Side-chain replacements in a minibinder against D-alanyl-D-alanine carboxypeptidase

The target was the D-alanyl-D-alanine carboxypeptidase of Turicibacter.

Target sequence: MWKPVILLMTIVLSLTGCSKKVEPAYEQPTFDVNSANAIMVNLTNDEVMYTKNEDKKVYPASLTKMMTVLVAIENMKQEEMLTIADYTQLYADNASMAGFLPNDKVDSVDLLYGTMLPSGADAAESLAVNIAGSVPRFVEMMNEKAKELGMNDTHFMNVTGLHDPNHYTTVTDLSKLLAYALKDPVFSEVFTTKRYSTHGSLKNPEGITFYSRLFSKLATPKFKGGEILGGKTGYTPEAGLCLASLATDNEDEYILITTGGPGDGNTEQTNIIDAINLYQHFLSQ

Starting binder sequence: DRRRRRRRRRDRIRDRIEMMEEMVDFMENMMRQMEQFIKFLKEMAPDNPDGSGELQELIIELQMVLHVMRSQVDNLQMRINELREELEEEEQ

Backbone model:
Amino acid sequence: MWKPVILLMTIVLSLTGCSKKVEPAYEQPTFDVNSANAIMVNLTNDEVMYTKNEDKKVYPASLTKMMTVLVAIENMKQEEMLTIADYTQLYADNASMAGFLPNDKVDSVDLLYGTMLPSGADAAESLAVNIAGSVPRFVEMMNEKAKELGMNDTHFMNVTGLHDPNHYTTVTDLSKLLAYALKDPVFSEVFTTKRYSTHGSLKNPEGITFYSRLFSKLATPKFKGGEILGGKTGYTPEAGLCLASLATDNEDEYILITTGGPGDGNTEQTNIIDAINLYQHFLSQ
Amino acid sequence: DRRRRRRRRRDRIRDRIEMMEEMVDFMENMMRQMEQFIKFLKEMAPDNPDGSGELQELIIELQMVLHVMRSQVDNLQMRINELREELEEEEQ
């Protein structure tokens, strides 16, 4: 008799808690989050602070390049000169480009920055061809890495995030990727760099200067309670506006991943708005 | 007098920001028009077999110009952000 009463009281308290007390240690926002999918994680203690449709399959767009850069870092030879692949098809696909010239020889580190900062498909494909011998082989390595990281709802079809119905992930899986990748000091440096100038090359003696797409669109990295340290943007019509970002409140480090923001590269950047509002809400408490 | 000089300095910074923001808007509008033109050219490619090779080369050249323009816009935006930070320091 008393066990059923305790179970009923536990269920009632759980349901009441679900409406008011089931929330994690953090007060949830009352404002509208524009992005369809979101996850925020405190990297210091691995605590999930905020979720929205976090396990729904989404298209990652250029957030894919975080995996491309990670796999490249883990498999490339240090201080090697790599050959820029022929990418005529990439221009036909209207891909974002870093501006490397076909058959030029460039520093491998320059390709990491060219992949991340301007979201360069030319840089991403050149990494793949040089490291794995082909794009398809590199994509196999990306999917092997996803499995290793427990990204069980993720499948890559390319190194850039070009739309493919079979190229998908979740914001939960992307948070596993980013949390792991940020432990690598090379990845962390590339992900948090605002401006980078390449070495000169034979075909481009002056080099190329890359600017972070996030920081070019972000009027200030500072918000009440902290600062955005880095990030990678993404967009396709199918994915919406996407952002993976790193922030700090000067004690802990946090990541936020959003996808499915309304707009495009030429409109109000709803992915950036969501990031500032969510970071400000959780880190200024 | 010192207060007047600080106000003039802040006004000059604001004027530079406004001019650079207008330049960014102009370039972004040109880029959008070029993107629409490229989309139009791509839709013509299947229907123009005699000129498809030359049309493809034109599309590639226009996309290369777009990438250069995007880099220039990114540079301007970073400069605007630096000036905004400087303005905030002058207002303290």
């Amino acid at each position: 008799m008393w066990k059923p009463v305790i179970l009923l009281m536990t269920i009632v308290l759980s349901l009441t808690g679900c409406s008011k007390k089931v929330e994690p240690a953090y007060e949830q926002p009352t404002f509208d989050v524009n992005s369809a999918n979101a996850i925020m994680v405190n990297l210091t203690n691995d605590e999930v602070m905020y979720t929205k449709n976090e396990d729904k399959k989404v298209y990652p767009a250029s957030l894919t390049k975080m995996m491309t850069v990670l796999v490249a870092i883990e498999n490339m030879k240090q201080e090697e000169m790599l050959t820029i692949a022929d990418y005529t098809q990439l221009y036909a696909d209207n891909a974002s480009m870093a501006g490397f010239l076909p058959n030029d020889k460039v520093d491998s580190v320059d390709l990491l920055y060219g992949t991340m900062l301007p979201s360069g498909a030319d840089a991403a494909e050149s990494l793949a061809v040089n490291i794995a011998g082909s794009v398809p082989r590199f994509v196999e390595m990306m999917n092997e890495k996803a499995k290793e990281l427990g990204m069980n709802d993720t499948h890559f079809m390319n190194v850039t995030g070009l739309h493919d119905p079979n190229h998908y992930t979740t914001v939960t899986d992307l948070s596993k990727l980013l949390a792991y990748a940020l432990k690598d000091p090379v990845f962390s440096e590339v992900f948090t760099t605002k401006r980078y100038s390449t070495h000169g090359s034979l075909k481009n003696p002056e080099g190329i200067t890359f600017y972070s797409r996030l920081f070019s669109k972000l009027a200030t990295p500072k918000f009440k309670g902290g600062e955005i340290l880095g990030g990678k943007t993404g967009y396709t019509p199918e994915a919406g506006l996407c952002l993976a970002s790193l922030a700090t409140d000067n004690e802990d480090e946090y990541i936020l991943i959003t996808t499915g923001g309304p707009g495009d590269g030429n409109t109000e950047q709803t992915n950036i708005i969501d990031a500032i509002n969510l970071y400000q809400h959780f880190l200024s408490q | 007098d010192r207060r007047r000089r600080r106000r003039r300095r802040r006004d000059r910074i604001r004027d530079r920001i406004e001019m650079m923001e207008e330049m960014v808007d102009f370039m972004e509008n040109m880029m959008r028009q070029m993107e629409q033109f490229i989309k139009f050219l791509k839709e013509m490619a299947p229907d123009n077999p005699d000129g498809s090779g030359e049309l493809q080369e034109l599309i590639i050249e226009l996309q290369m110009v777009l990438h250069v323009m995007r880099s220039q816009v990114d540079n301007l935006q970073m400069r605007i952000n630096e000036l905004r930070e400087e303005l905030e320091e002058e207002e303290q």

All structures and binding effects described here were computed, and none was tested by experiment.

(1) The first candidate had glutamine in place of the binder's Glu35 and glutamate in place of His67. Glu35, in the first helix, grazed target Asn266, while His67, in the second, packed against target Tyr91 and Met97. The candidate ranked about level with the starting design, which remained the reference, meaning the best design so far. Gln35 found no steady partner, and Glu67 kept Met97 but lost Tyr91, suggesting that a ring at position 67 was dispensable.

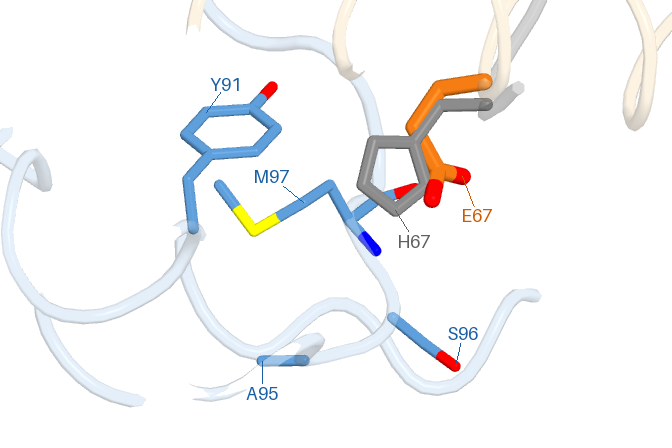
Glutamate in place of binder His67 near target Tyr91, Ala95, Ser96 and Met97, with the old side chain gray, the new one orange and target residues blue. Only one of the repeated predictions is pictured each time, with dashes for its possible hydrogen bonds; only those that persist from model to model count as bonds in the text.

(2) Methionine was put in place of Asn75 and aspartate in place of Glu85, both in the binder's second helix. Asn75 packed against and hydrogen-bonded to Tyr211, on a target strand; Glu85 had no steady contact. This candidate was predicted to bind more tightly and became the reference. Met75 retained the packing without the hydrogen bond, and Asp85 stayed clear of the target. A flexible nonpolar chain may suit the tyrosine ring better than an amide, although neither replacement was tested alone.

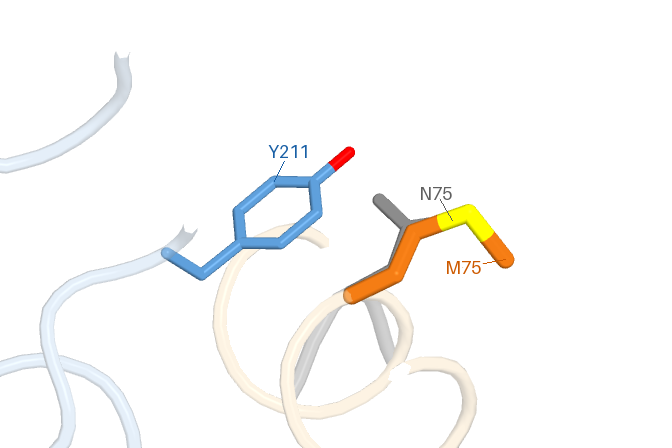
Methionine in place of binder Asn75, beside target Tyr211.

(3) The sole replacement was aspartate in place of Glu82, a second-helix residue that formed a salt bridge with Arg195 on a target strand. The candidate ranked better, and Asp82 was carried forward. The salt bridge persisted, so the contacts alone did not explain the gain. The shorter side chain may give up less freedom of motion in holding the same charge pair.

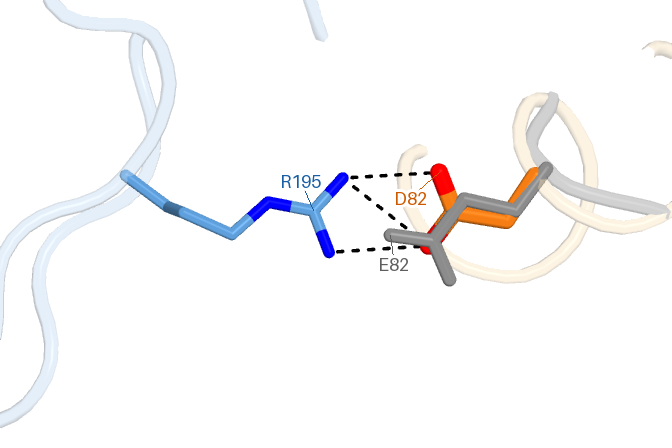
Aspartate in place of binder Glu82, beside target Arg195.

(4) This candidate combined glutamate in place of Gln36, which had no steady contact, with serine in place of Asn81. From the second helix, Asn81 hydrogen-bonded to the backbone of target Phe215 and Leu218 and packed against Ala219. Predicted binding was much weaker, and both replacements were dropped. Ser81 only brushed Leu218 and Ala219, and Glu36 made no steady contact. Serine was probably too short to reach the backbone, which may have mattered in this version of the interface, though the added charge at position 36 could also have contributed.

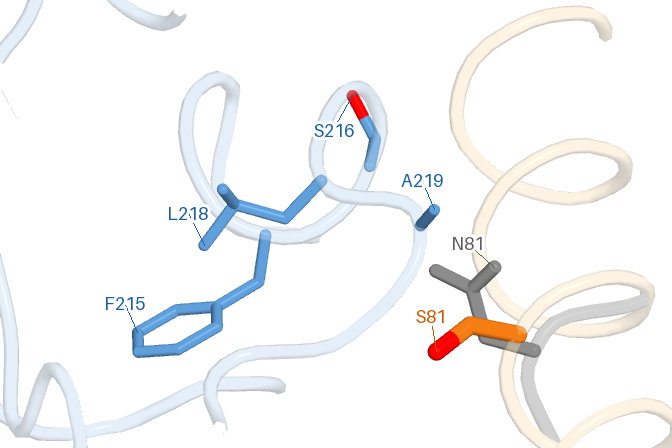
Serine in place of binder Asn81, with target Phe215, Ser216, Leu218 and Ala219.

(5) Leucine was introduced in place of Glu35 and isoleucine in place of Gln63. In the current reference, Glu35 hydrogen-bonded to target Asn266, and Gln63, in the second helix, packed against target Tyr91 and hydrogen-bonded to its backbone. The candidate ranked far worse and was set aside. It could not be placed reliably on the target, so its contacts were unknown. Neither new side chain can form hydrogen bonds, and branched isoleucine may have crowded the target helix bearing Tyr91, but the cause remained uncertain.

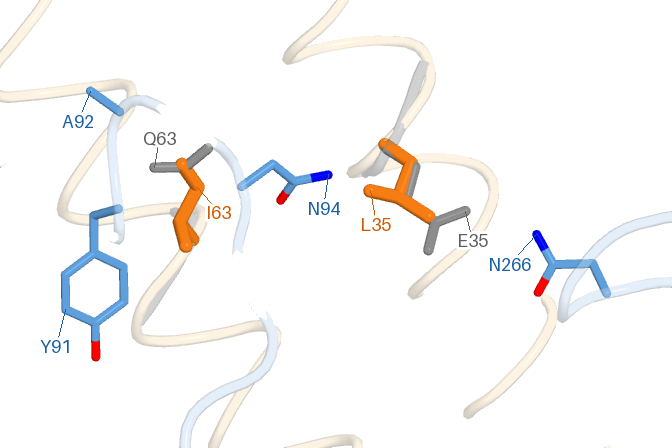
Isoleucine in place of binder Gln63 and leucine in place of Glu35, overlaid on the earlier design's pose, with target Tyr91, Ala92, Asn94 and Asn266.

(6) The next candidate had glycine in place of Gln63, the partner of target Tyr91, and phenylalanine in place of Asn81, which bonded to the backbone of target Phe215 and Leu218. It was predicted to bind far more tightly and took over as the reference. Phe81 packed against target Lys194, Phe215, Thr220 and Pro221, a mostly loop-formed surface whose nonpolar parts suit an aromatic ring. Gly63 hardly reached Tyr91, but binder Ile59, Met64 and His67 gained packing against target Ala92, Thr88 and Tyr91, respectively, while binder Asp74 lost its hydrogen bond and packing with target Ser216. Removing the side chain at position 63 may have let the helices settle closer together, although the share owed to each replacement was unresolved.

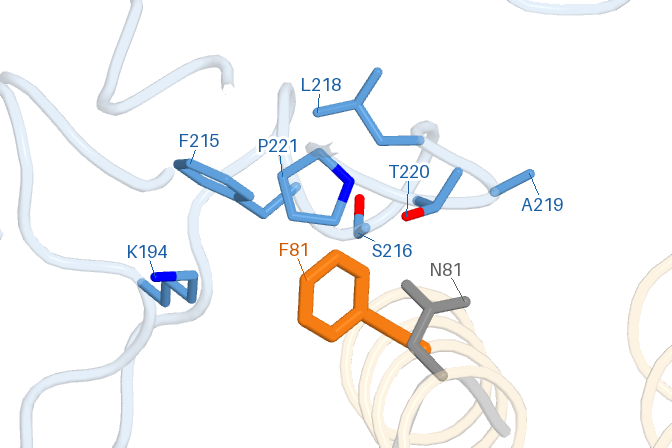
Phenylalanine in place of binder Asn81, with target Lys194, Phe215, Ser216 and Leu218 through Pro221.

(7) Asparagine was tested in place of Gln56, which hydrogen-bonded from the binder's second helix to Gln89 in a target helix. The ranking was essentially unchanged, and the reference was kept. Asn56 made the same hydrogen bond, so an amide of either length apparently reached this partner.

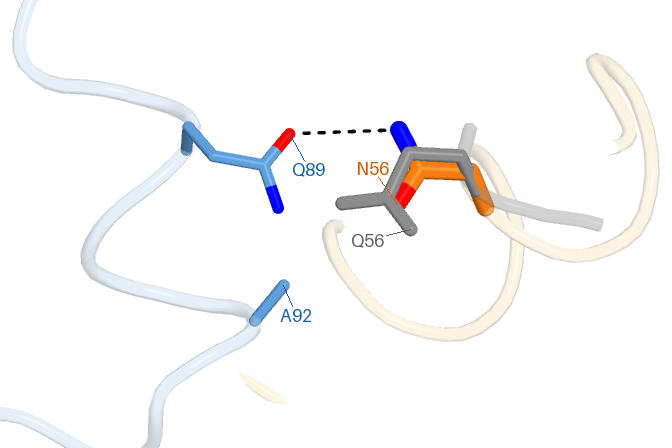
Asparagine in place of binder Gln56, with target Gln89 and Ala92.

(8) Alanine in place of Ile38 was paired with glutamine in place of Arg70. Ile38, in the first helix, lightly touched target Ala92; Arg70, in the second, packed against target Arg213 despite their shared positive charge. Predicted binding stayed about the same, and neither replacement was retained. Ala38 had no steady contact, and Gln70 only skimmed Arg213. Any relief of repulsion may have been offset by lost packing.

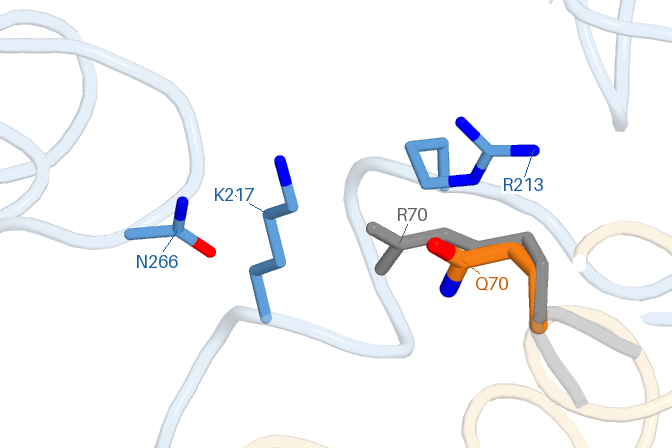
Glutamine in place of binder Arg70, with target Arg213, Lys217 and Asn266.

(9) This candidate carried glutamine in place of Asn29, a first-helix residue with no steady contact, and glutamate in place of Gln77, which packed against target Ser216 from the second helix. It ranked alongside the reference and did not displace it. Gln29 remained unengaged, while Glu77 kept Ser216 and added packing and a salt bridge with target Lys217. Such a pair may yield little net benefit, because both charges are already well solvated by water.

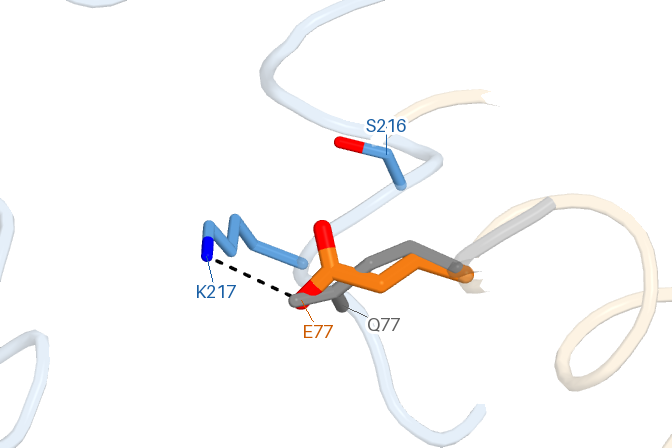
Glutamate in place of binder Gln77, with target Ser216 and Lys217.

(10) Glutamate in place of Gln77, the neighbor of target Ser216, was next combined with glutamate in place of Arg14, a first-helix residue lacking steady target contact. No clear change in binding was predicted, so the reference stood. Glu14 stayed off the interface, and Glu77 again bridged to target Lys217, reinforcing the inference that this charge pair added little.

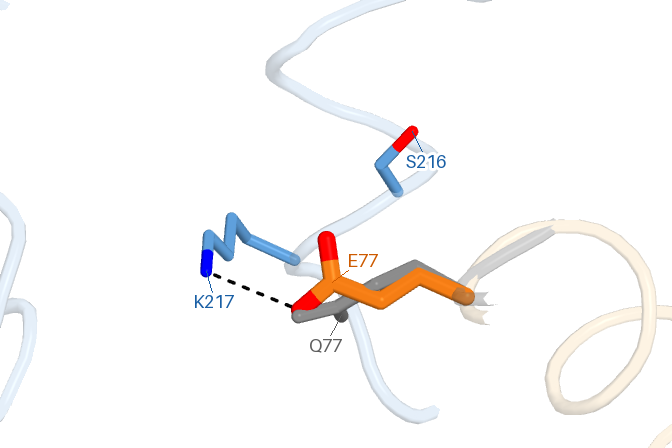
Glutamate in place of binder Gln77 in this candidate, beside target Ser216 and Lys217.

(11) Methionine was put in place of Lys42 and arginine in place of Met78. Lys42, in the first helix, hydrogen-bonded to the backbone of target Ala92 and formed a salt bridge with Asp93. Met78, in the second, packed among target Lys194, Tyr211, Phe215 and Ser216. The candidate was predicted to bind much more weakly and was discarded. No dependable bound structure emerged. Arginine would bring positive charge into a partly aromatic site near Lys194, and methionine could not reproduce the lysine's polar bonds; either might account for the loss.

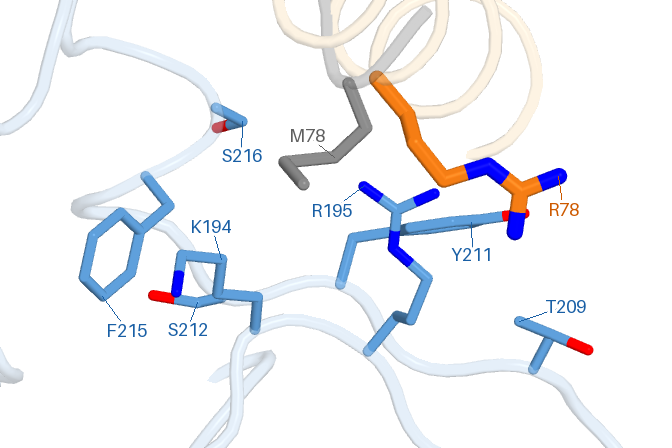
Arginine in place of binder Met78, overlaid on the earlier design's pose, with target residues including Lys194, Tyr211, Phe215 and Ser216.

(12) The replacements were alanine in place of Gly53, a second-helix residue without steady contact, and serine in place of Phe81, which lay against target Lys194, Phe215, Thr220 and Pro221. The two designs ranked about equally, and the reference was retained. Ala53 made no steady contact, and Ser81 merely grazed target Ala219. Binder Asp74 regained its hydrogen bond and packing with target Ser216, while binder Arg84 lost its packing on Ala219. The restored bond, or alanine's preference for helices, may have compensated for the missing ring. Serine had accompanied a large drop in candidate 4, so its effect seemed to depend on the surrounding sequence, and phenylalanine could not be given sole credit for candidate 6.

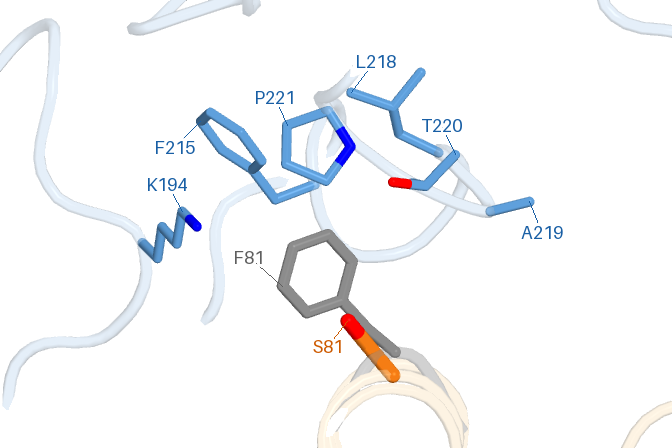
Serine in place of binder Phe81, with target Lys194, Phe215 and Leu218 through Pro221.

(13) Asparagine in place of Arg32 was combined with methionine in place of Leu66. Arg32 packed against the target loop residue Asn266 from the first helix, and Leu66 brushed target Asn94 from the second. Predicted binding scarcely moved, and neither replacement was adopted. Asn32 kept the packing and added a hydrogen bond to Asn266, while Met66 stayed marginal. The new bond may simply have replaced one with water.

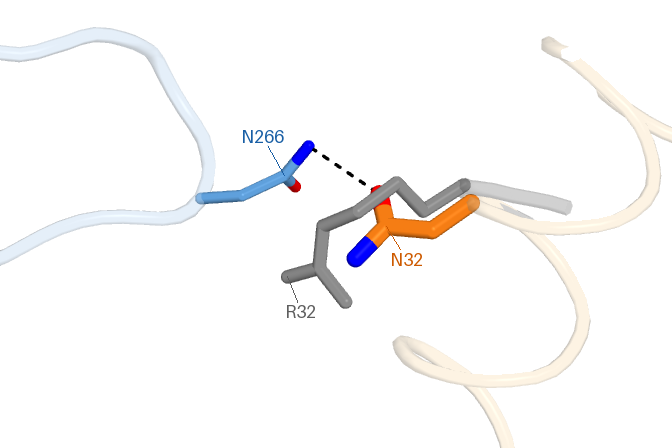
Asparagine in place of binder Arg32, beside target Asn266.

(14) This candidate had isoleucine in place of Gln56, which hydrogen-bonded to target Gln89, and methionine in place of Ile59, which packed against target Ala92. Its rank was similar to that of the reference, which stayed in place. Met59 preserved the packing, but Ile56 lost the hydrogen bond and only grazed Ala92. Binder Lys42 also lost its bond to the Ala92 backbone. Neither hydrogen bond therefore appeared essential.

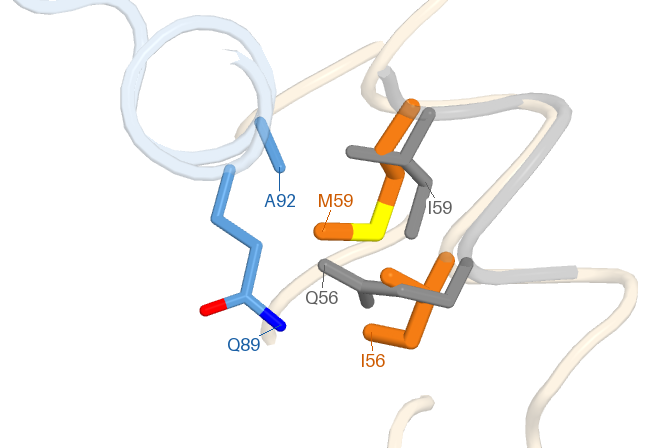
Methionine in place of binder Ile59 and isoleucine in place of Gln56, with target Gln89 and Ala92.

(15) Lysine was introduced in place of Arg32, which packed against target Asn266, and phenylalanine in place of His67, which packed against target Tyr91 and Met97 and hydrogen-bonded to the Met97 backbone. The predicted binding was comparable, leaving the reference unchanged. Lys32 barely reached Asn266. Phe67 lost the hydrogen bond but extended the packing to target Ala98 and Gly99. Together with candidate 1, this suggested that position 67 tolerated quite different side chains.

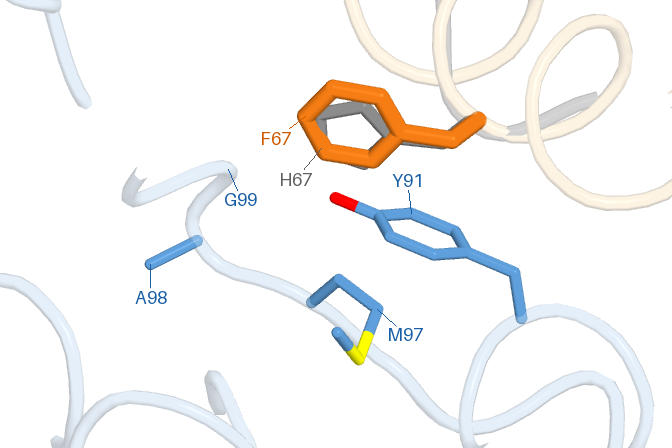
Phenylalanine in place of binder His67, with target Tyr91, Met97, Ala98 and Gly99.

The best design overall was candidate 6, which carried Gly63, Met75, Phe81, Asp82 and Asp85. It ranked far better than the starting design, and its interface was modeled with confidence.

Final binder sequence: DRRRRRRRRRDRIRDRIEMMEEMVDFMENMMRQMEQFIKFLKEMAPDNPDGSGELQELIIELGMVLHVMRSQVDMLQMRIFDLRDELEEEEQ

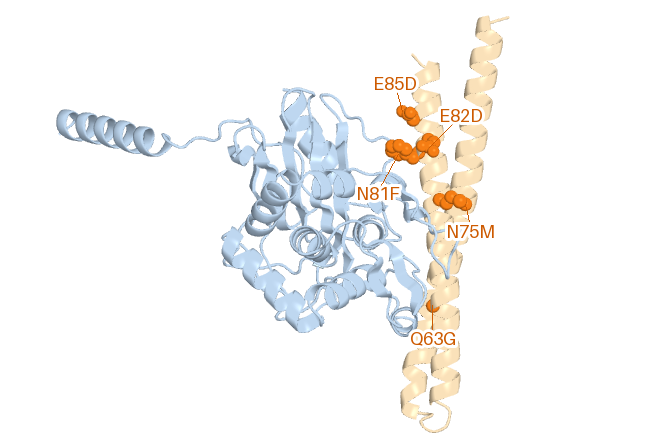
The final complex, with the target pale blue, the binder pale orange and side chains that differ from the start shown as orange spheres.

The predictions favored a binder whose second helix spanned two target patches. At the first, nonpolar Met75 lay on target Tyr211, Met78 packed among Lys194, Tyr211, Phe215 and Ser216, and Phe81 reached Thr220 and Pro221, although its ring was dispensable in one setting. Binder acids met the nearby positive charges: Asp74 with target Arg213, Glu88 with Lys222, and Asp82, preferred over glutamate, with Arg195. At the second patch, the favored arrangement had glycine at binder position 63, with nonpolar Ile59, Ile60 and Met64 against target Thr88, Tyr91 and Ala92, and Lys42 from the first helix paired with target Asp93.

Binder positions 32, 56, 67, 70 and 77 tolerated change, and added polar bonds at 32 and 77 brought no predicted gain. The predictions argued against arginine at 78 with methionine at 42, isoleucine at 63 with leucine at 35, and serine at 81 with glutamate at 36, although in each pair the responsible replacement was not isolated.